Researcher: The target is N-(5'-phosphoribosyl)anthranilate isomerase from Bacillaceae: MSRTSRTKIKFCGNKSLQDYEASVKSGADFIGFVFAESKRQVQPEEVAKWVAYLPPGKKRLVGIFVNQRIEEILQAVQTVPLDIVQCHGDENLSFIKELKSKSDVDVWKVIHHDDETSVKKLELFTGVIDGFVIDKKVGNQFGGTGTSFNWTHIPLYDRVATQYDLPYLIAGGINVETLPELFPYSPQGIDLSSGIEENFTKSKDKINQIERMVREHDKRTNTR

The starting design is a 64-residue minibinder: NEEFRRGARGYVQDFLDIERPADLGNGRQRRAMARAYRRARRFVEALGPGDLAAFERLAALYIR

The two are predicted to dock like this:
Amino acid sequence: MSRTSRTKIKFCGNKSLQDYEASVKSGADFIGFVFAESKRQVQPEEVAKWVAYLPPGKKRLVGIFVNQRIEEILQAVQTVPLDIVQCHGDENLSFIKELKSKSDVDVWKVIHHDDETSVKKLELFTGVIDGFVIDKKVGNQFGGTGTSFNWTHIPLYDRVATQYDLPYLIAGGINVETLPELFPYSPQGIDLSSGIEENFTKSKDKINQIERMVREHDKRTNTR
Amino acid sequence: NEEFRRGARGYVQDFLDIERPADLGNGRQRRAMARAYRRARRFVEALGPGDLAAFERLAALYIR
């Protein structure tokens, strides 16, 4: 059960060499880049230069895409290179099957949580995906005052994850102020973007704070 | 540049450390091996054609 294990950490939305360096030098397990249209969008060729300059070691590189063409995704996979493709849009089962047939990447599906029935959307993908990310359905503010999805629903997803042996991350609204409210549910992993930023740039101090809080939580859980 | 060389050597070692099952029916393990190869190759080819050729010869023994 993931409650006695090390909580996984993903830092996402790295949009500069400075952001990437902060993430690579951290204790994160995953480093994410947005290749879809957004204020954090980057190009695969830019990221490839950062990766060549500072190899990520054992950290896995995650590319985030929204309803993009498979050939575009495959080109990014080879260019960066990517270890994981995160499908953040409305990508269906056949899309994911085709992507996996044409590449060696792990594929994560984002489940946009609306209510307790949203977990049924996850069940459609369990035979094909290599993991999933739960995020809030509606685009909104991040930073602790916005509405994360109702975390009391995490156990619904955790049960499916356990049944199908799927790793998962909780995303949306996670920062120093909200993280203590998440800990009671002992999620397998967490995904942060704006919550570790200061002035739209990844903050080493916030990253260090998040890591300390997560590792303290892990110690308390493992010693009960 | 020195960081890059260290990274390339590490990825080659990661690839070499992956267990090679006689039965390649395990899709997860096959994909993990393919990713390790792809990462190592990407960094090694930047070192030069001689390094790449040596790596490709070594990899042929482990992939097949």

Where do they meet?

Modeller: The binder's first helix lies against the target loop around Pro55 and Gly57. Its second helix spans from target Val51 and Pro81 to Asp83, Asp104, Asp106 and Asp130. All structures and binding outcomes here are computed, not measured.

Researcher: Does A34M+R42F+A46R compromise recognition of the target?

Modeller: No, predicted recognition improves greatly, and this becomes the baseline. On the second helix, binder Arg42 hydrogen-bonds to the backbone of target Gln78 and Thr79, whereas Phe42 nestles among target Ala48, Val51, Ala52 and Pro81. Binder Met34 keeps alanine's contact with target Asp104, and binder Arg46 grazes the target. An aromatic ring plausibly suits that nonpolar patch, but no mutation is isolated.

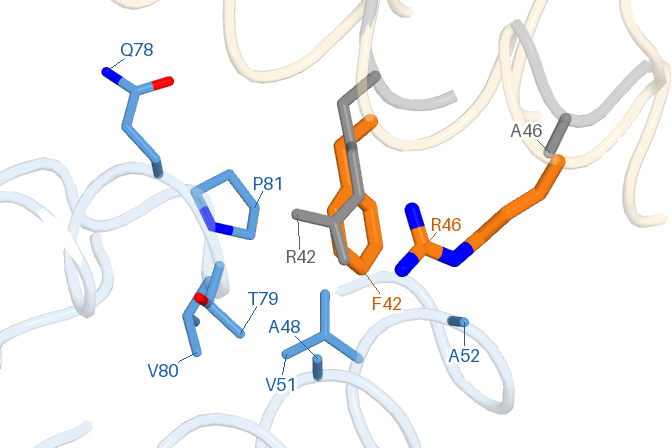
R42F+A46R near target Ala48, Val51, Ala52 and Pro81, with old side chains gray, new ones orange and target residues blue. Here and below, any dashes link polar atoms that lie close in one sampled model; some don't hold up in repeat predictions, and the text doesn't count them.

Researcher: Does R31W+F42L reduce binding?

Modeller: Yes, predicted binding falls sharply, so the baseline stays. The variant has no reliable placement. Tryptophan cannot reproduce binder Arg31's salt bridges to target Asp106 and Asp130, and leucine offers the nonpolar patch less surface. Either could matter.

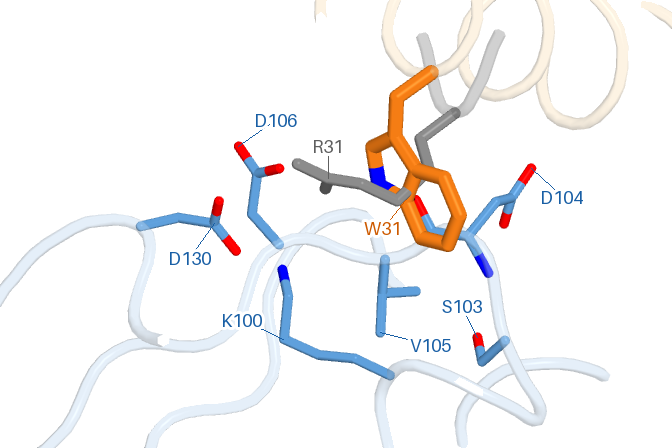
R31W with target Lys100, Asp104, Asp106 and Asp130.

Researcher: Is G7T+F43M+R46Q worse at binding than the baseline?

Modeller: Yes, it is predicted to be far worse. Binder Thr7 gains contact with target Pro55, and binder Gln46 rests on target Ala52. Binder Phe43 touches target Val51 and Pro55, but methionine retains only Pro55. That lost nonpolar contact may contribute.

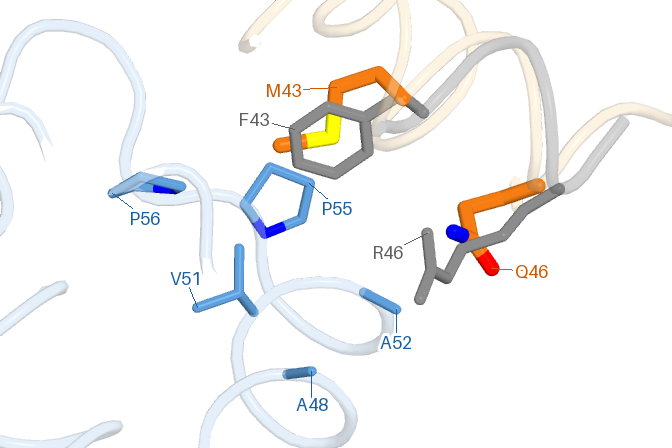
F43M+R46Q with target Val51, Ala52 and Pro55.

Researcher: After N1R+R5L+G7V, does the binder attach better?

Modeller: No, it is expected to attach about as before, and the baseline stands. Binder positions 1 and 5 stay clear of the target. Binder Val7 reaches target Pro55, while binder Phe4 loses target Ala52, so the changes may cancel.

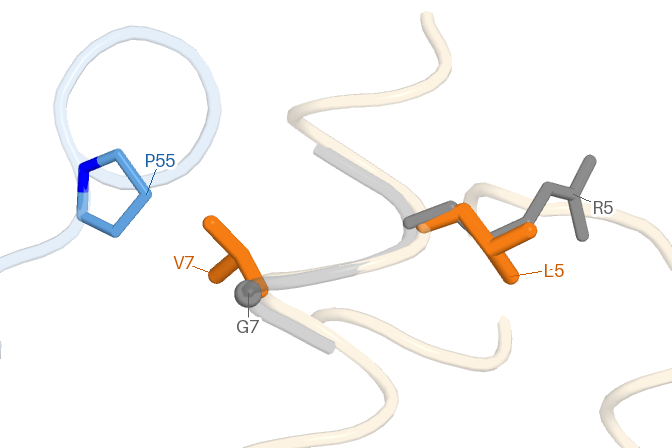
G7V+R5L with target Pro55.

Researcher: Does R38M+R39I make the association less stable?

Modeller: Yes, much less stable in the prediction, with no dependable bound arrangement. In the baseline, binder Arg38 pairs with target Asp104 and binder Arg39 with target Asp83, and both hydrogen-bond to the target backbone. Nonpolar side chains can do neither job.

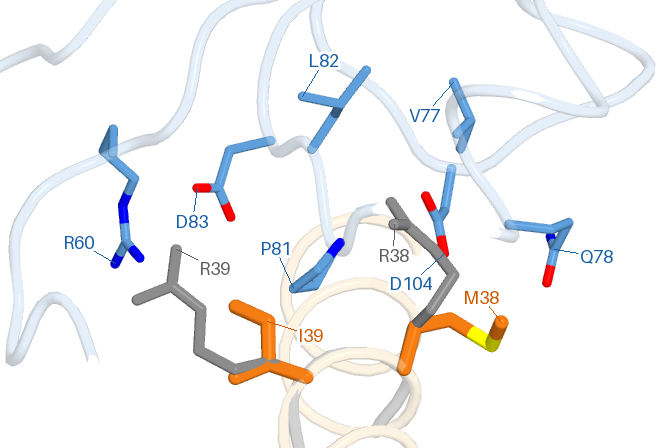
R38M+R39I laid onto the earlier design's pose, with target Val77, Leu82, Asp83 and Asp104.

Researcher: Would G7T alone hurt the binder's grip?

Modeller: No, it would improve the predicted grip, and it joins the baseline. Threonine on the first helix meets target Pro55, where glycine makes no lasting contact. Valine also reaches Pro55 without a net gain, though alongside other mutations, so contact may not be the whole explanation. The loss in round three now points to F43M, R46Q or both.

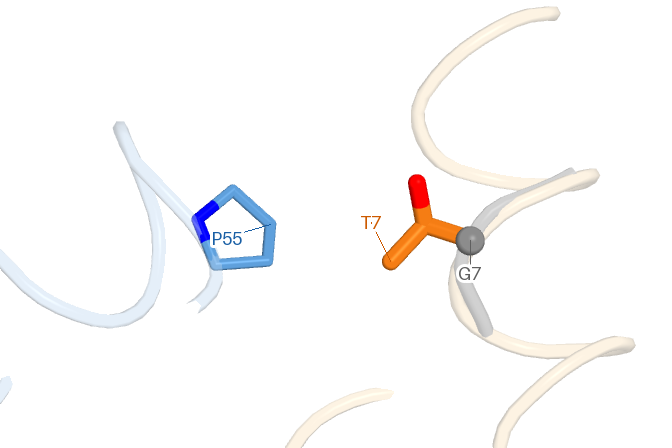
G7T with target Pro55.

Researcher: Does R31E+F42L compromise recognition?

Modeller: Yes, predicted recognition suffers badly, and the binder's position becomes uncertain. Glutamate would face target Asp106 and Asp130 with a like charge, probably repelling them. However, F42L is present again, so the effects cannot be separated.

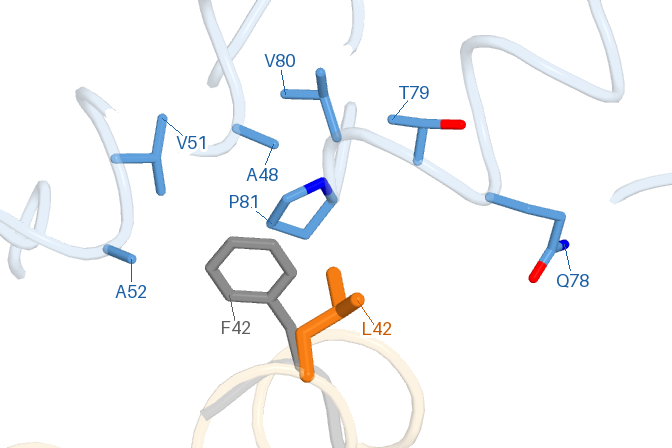
F42L laid onto the earlier design's pose, with target Ala48, Val51, Ala52 and Pro81.

Researcher: Does R31L+F43M reduce binding?

Modeller: Yes, computed binding drops steeply. Binder Leu31 still touches target Asp104 but forfeits arginine's salt bridges. Binder Met43 again misses target Val51, and binder Arg35 loses contact with target Asp83. Both charge pairing and nonpolar fit appear to suffer.

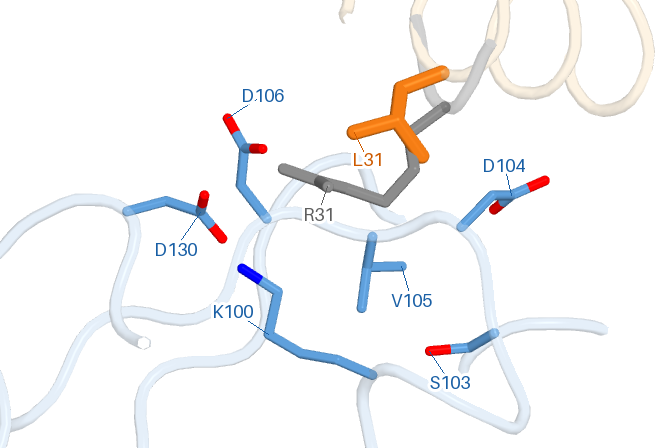
R31L with target Asp104, Asp106 and Asp130.

Researcher: Is T7F+Y11V worse at binding than the baseline?

Modeller: Yes, far worse, as modelled. Binder Tyr11 lies against target Pro55 and Gly57 and hydrogen-bonds to the Gly57 backbone, while the shorter valine loses all of this. Binder Phe7 now covers both residues and binder Phe4 reaches target Pro55, but those contacts apparently cannot compensate.

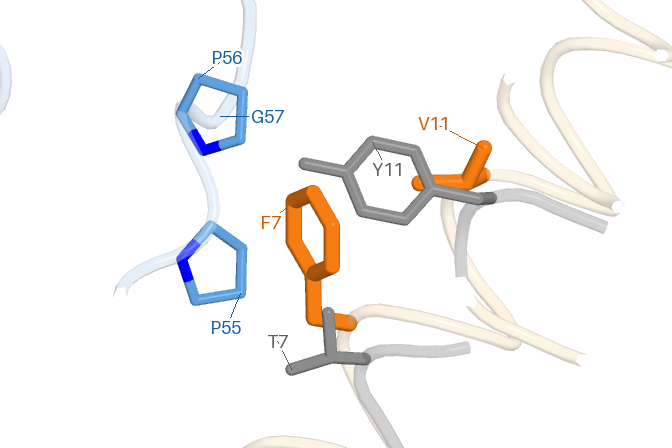
T7F+Y11V with target Pro55, Pro56 and Gly57.

Researcher: After R31K+R39Y, does the binder attach better?

Modeller: No, it is predicted to attach less well. Binder Lys31 preserves the salt bridges. Binder Tyr39 hydrogen-bonds to target Pro81 and Asp83, but gives up arginine's charge pairing with Asp83 and its bonds to the backbone of target Gly57 and Lys59. Binder Tyr11 also loses packing against target Gly57, and binder Asp14 its salt bridge to target Lys58, suggesting a looser hold on that loop.

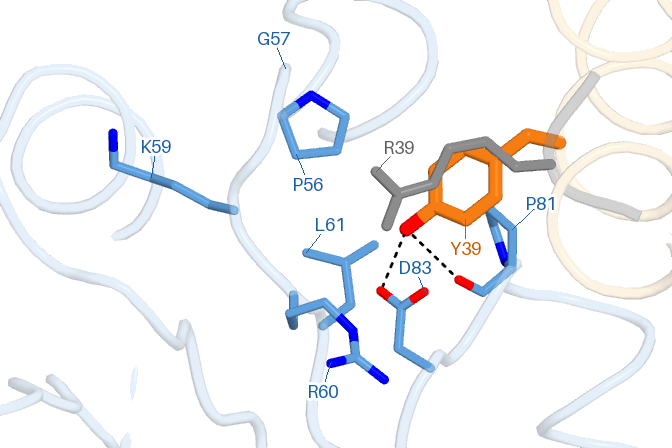
R39Y with target Gly57, Lys59, Pro81 and Asp83.

Researcher: Does R38V make the association less stable?

Modeller: Yes, predicted stability falls. Valine touches target Pro81 but cannot replace binder Arg38's salt bridge to target Asp104 or its hydrogen bonds to the backbone of target Val77 and Leu82. This lone mutation suggests the position needs a long, positively charged hydrogen-bond donor.

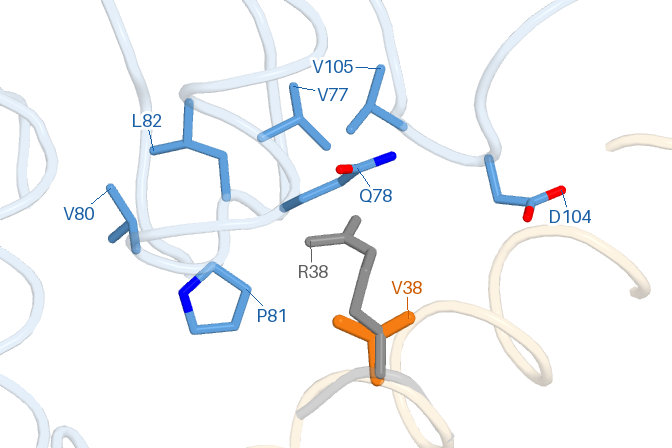
R38V with target Val77, Pro81, Leu82 and Asp104.

Researcher: Would R39Q hurt the grip?

Modeller: Yes, it is expected to weaken binding. Glutamine hydrogen-bonds to target Asp83, but is neutral and misses the backbone of target Gly57 and Lys59. Binder Tyr11 and Asp14 lose the same contacts as in the Tyr39 variant, so polarity alone seems insufficient here.

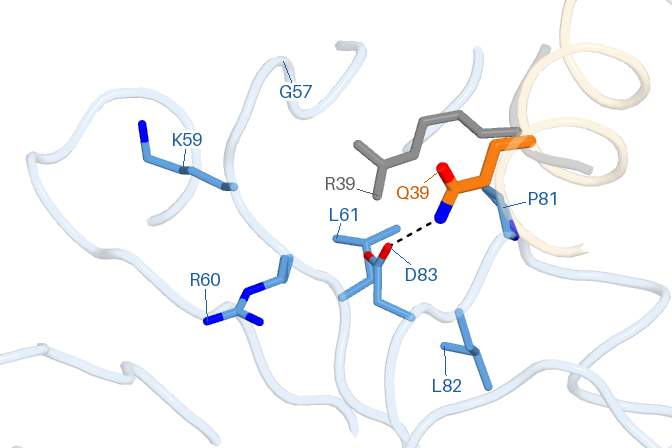
R39Q with target Gly57, Lys59, Pro81 and Asp83.

Researcher: Does T7Y+R31Y+R39I compromise recognition?

Modeller: Yes, modelled recognition declines. Binder Tyr7 adds contact with target Gly57. Binder Tyr31 and Ile39 lean on target Asp104 and Pro81 respectively, without the arginines' salt bridges. Surface contact is probably a poor substitute for charge beside these aspartates.

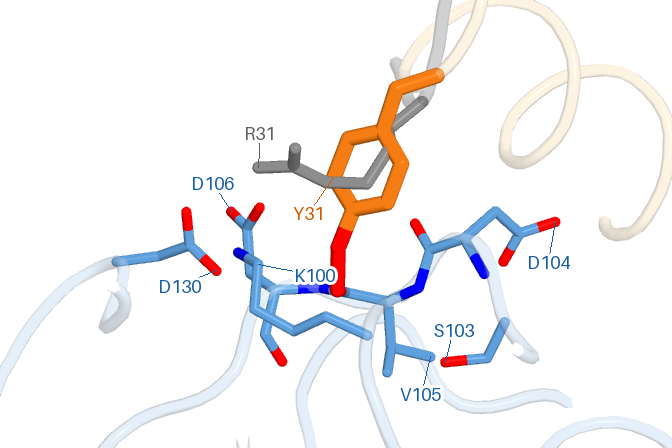
R31Y with target Asp104, Asp106 and Asp130.

Researcher: Does F4R+Y11F+R35Y reduce binding?

Modeller: Yes, predicted binding is greatly reduced, and no trustworthy complex emerges. F4R puts a charge where the binder touches target Ala52. Y11F removes the hydroxyl that likely bonds to target Gly57, and R35Y removes a charge paired with target Asp106. Their shares of the loss are unknown.

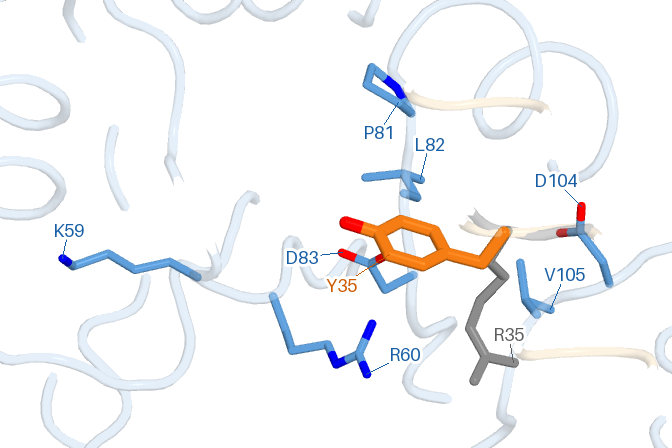
R35Y laid onto the earlier design's pose, with target Arg60, Asp83 and Asp104.

Researcher: Is R28K+M34R+R46H worse at binding than the baseline?

Modeller: Yes, the prediction is worse. Binder position 28 loses a glancing contact with target Asp130, and binder His46 settles against target Ala52. Binder Arg34 touches target Asp104 as methionine does, without forming a salt bridge. These small shifts do not clearly explain the decline.

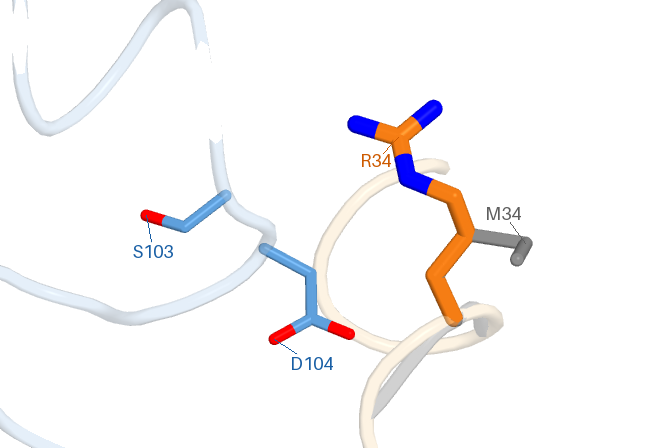
M34R with target Ser103 and Asp104.

Researcher: After R9Q+E19A, does the binder attach better?

Modeller: Yes, it is predicted to attach better, and both mutations enter the baseline. Neither first-helix position holds a contact with the target, before or after. Binder Arg38 gains packing against target Asp104, but the contacts leave the improvement largely unexplained.

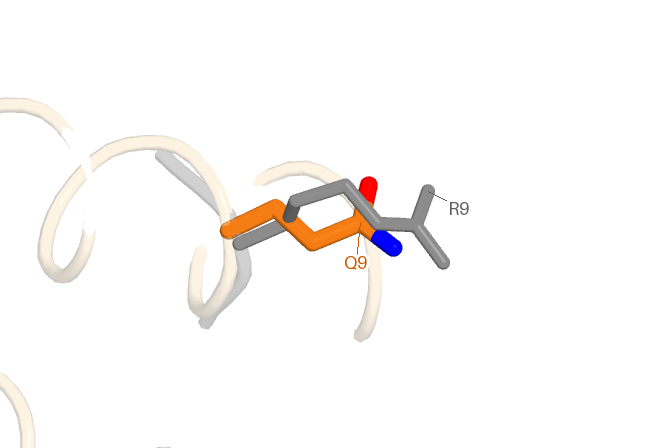
R9Q, with no target residue close enough to be drawn.

Researcher: Does D14E+R38M+R39H make the association less stable?

Modeller: Yes, the computed association is far less stable, and the binder sits differently. Binder Glu14 lacks aspartate's salt bridge to target Lys58. Binder Met38 and His39 lie around target Ala52, with the pairings to target Asp104 and Asp83 gone. Those charged links may help set the binder's orientation.

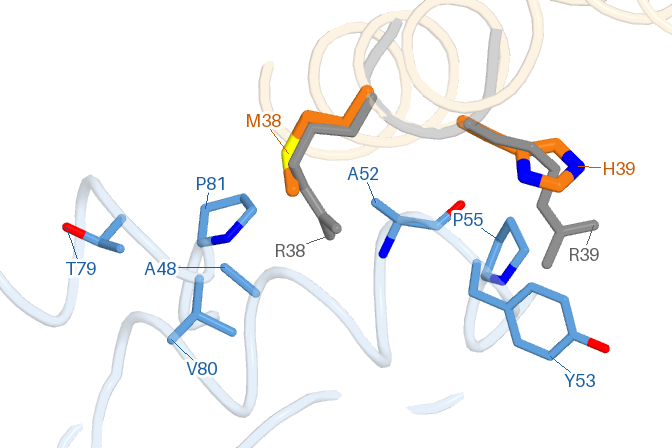
R38M+R39H with target Ala52, Pro55 and Pro81, the old binder laid onto the new pose.

Researcher: Which design is best overall?

Modeller: The one carrying G7T+R9Q+E19A+A34M+R42F+A46R, with a confidently modelled interface and far better predicted binding than the start: NEEFRRTAQGYVQDFLDIARPADLGNGRQRRAMMRAYRRARFFVERLGPGDLAAFERLAALYIR

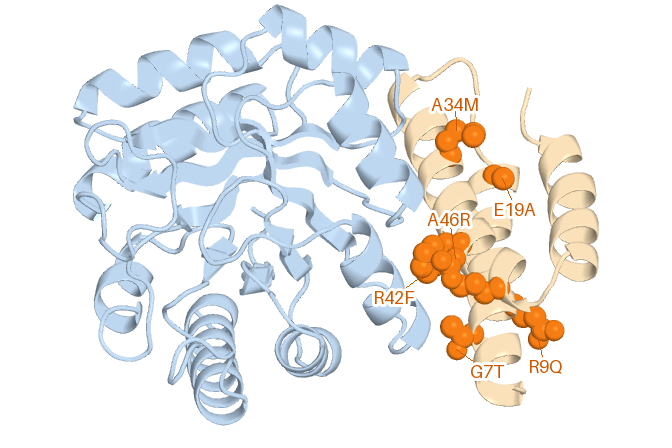
The whole final complex, target pale blue and binder pale orange, with side chains that differ from the start as orange spheres.

Researcher: What does this target want from a binder?

Modeller: The predictions favor arginines on the second helix facing the target's aspartates. The evidence is clearest for binder Arg38 and Arg39, which combine salt bridges with hydrogen bonds to the target backbone. Binder Arg31 and Arg35 also look worth keeping, although they change only in combinations, and Arg31's salt bridges are absent from the final model.

They also favor aromatic rings at binder positions 42 and 43, over the nonpolar patch around target Val51, again judging from combined mutations. Along the target loop from Pro55 to Lys58, they favor the binder's compact Thr7, hydrogen-bonding Tyr11 and acidic Asp14. They disfavor neutral or acidic replacements for the interface arginines, swapping the aromatic rings for aliphatic side chains, and gaining bulk at the expense of polar links.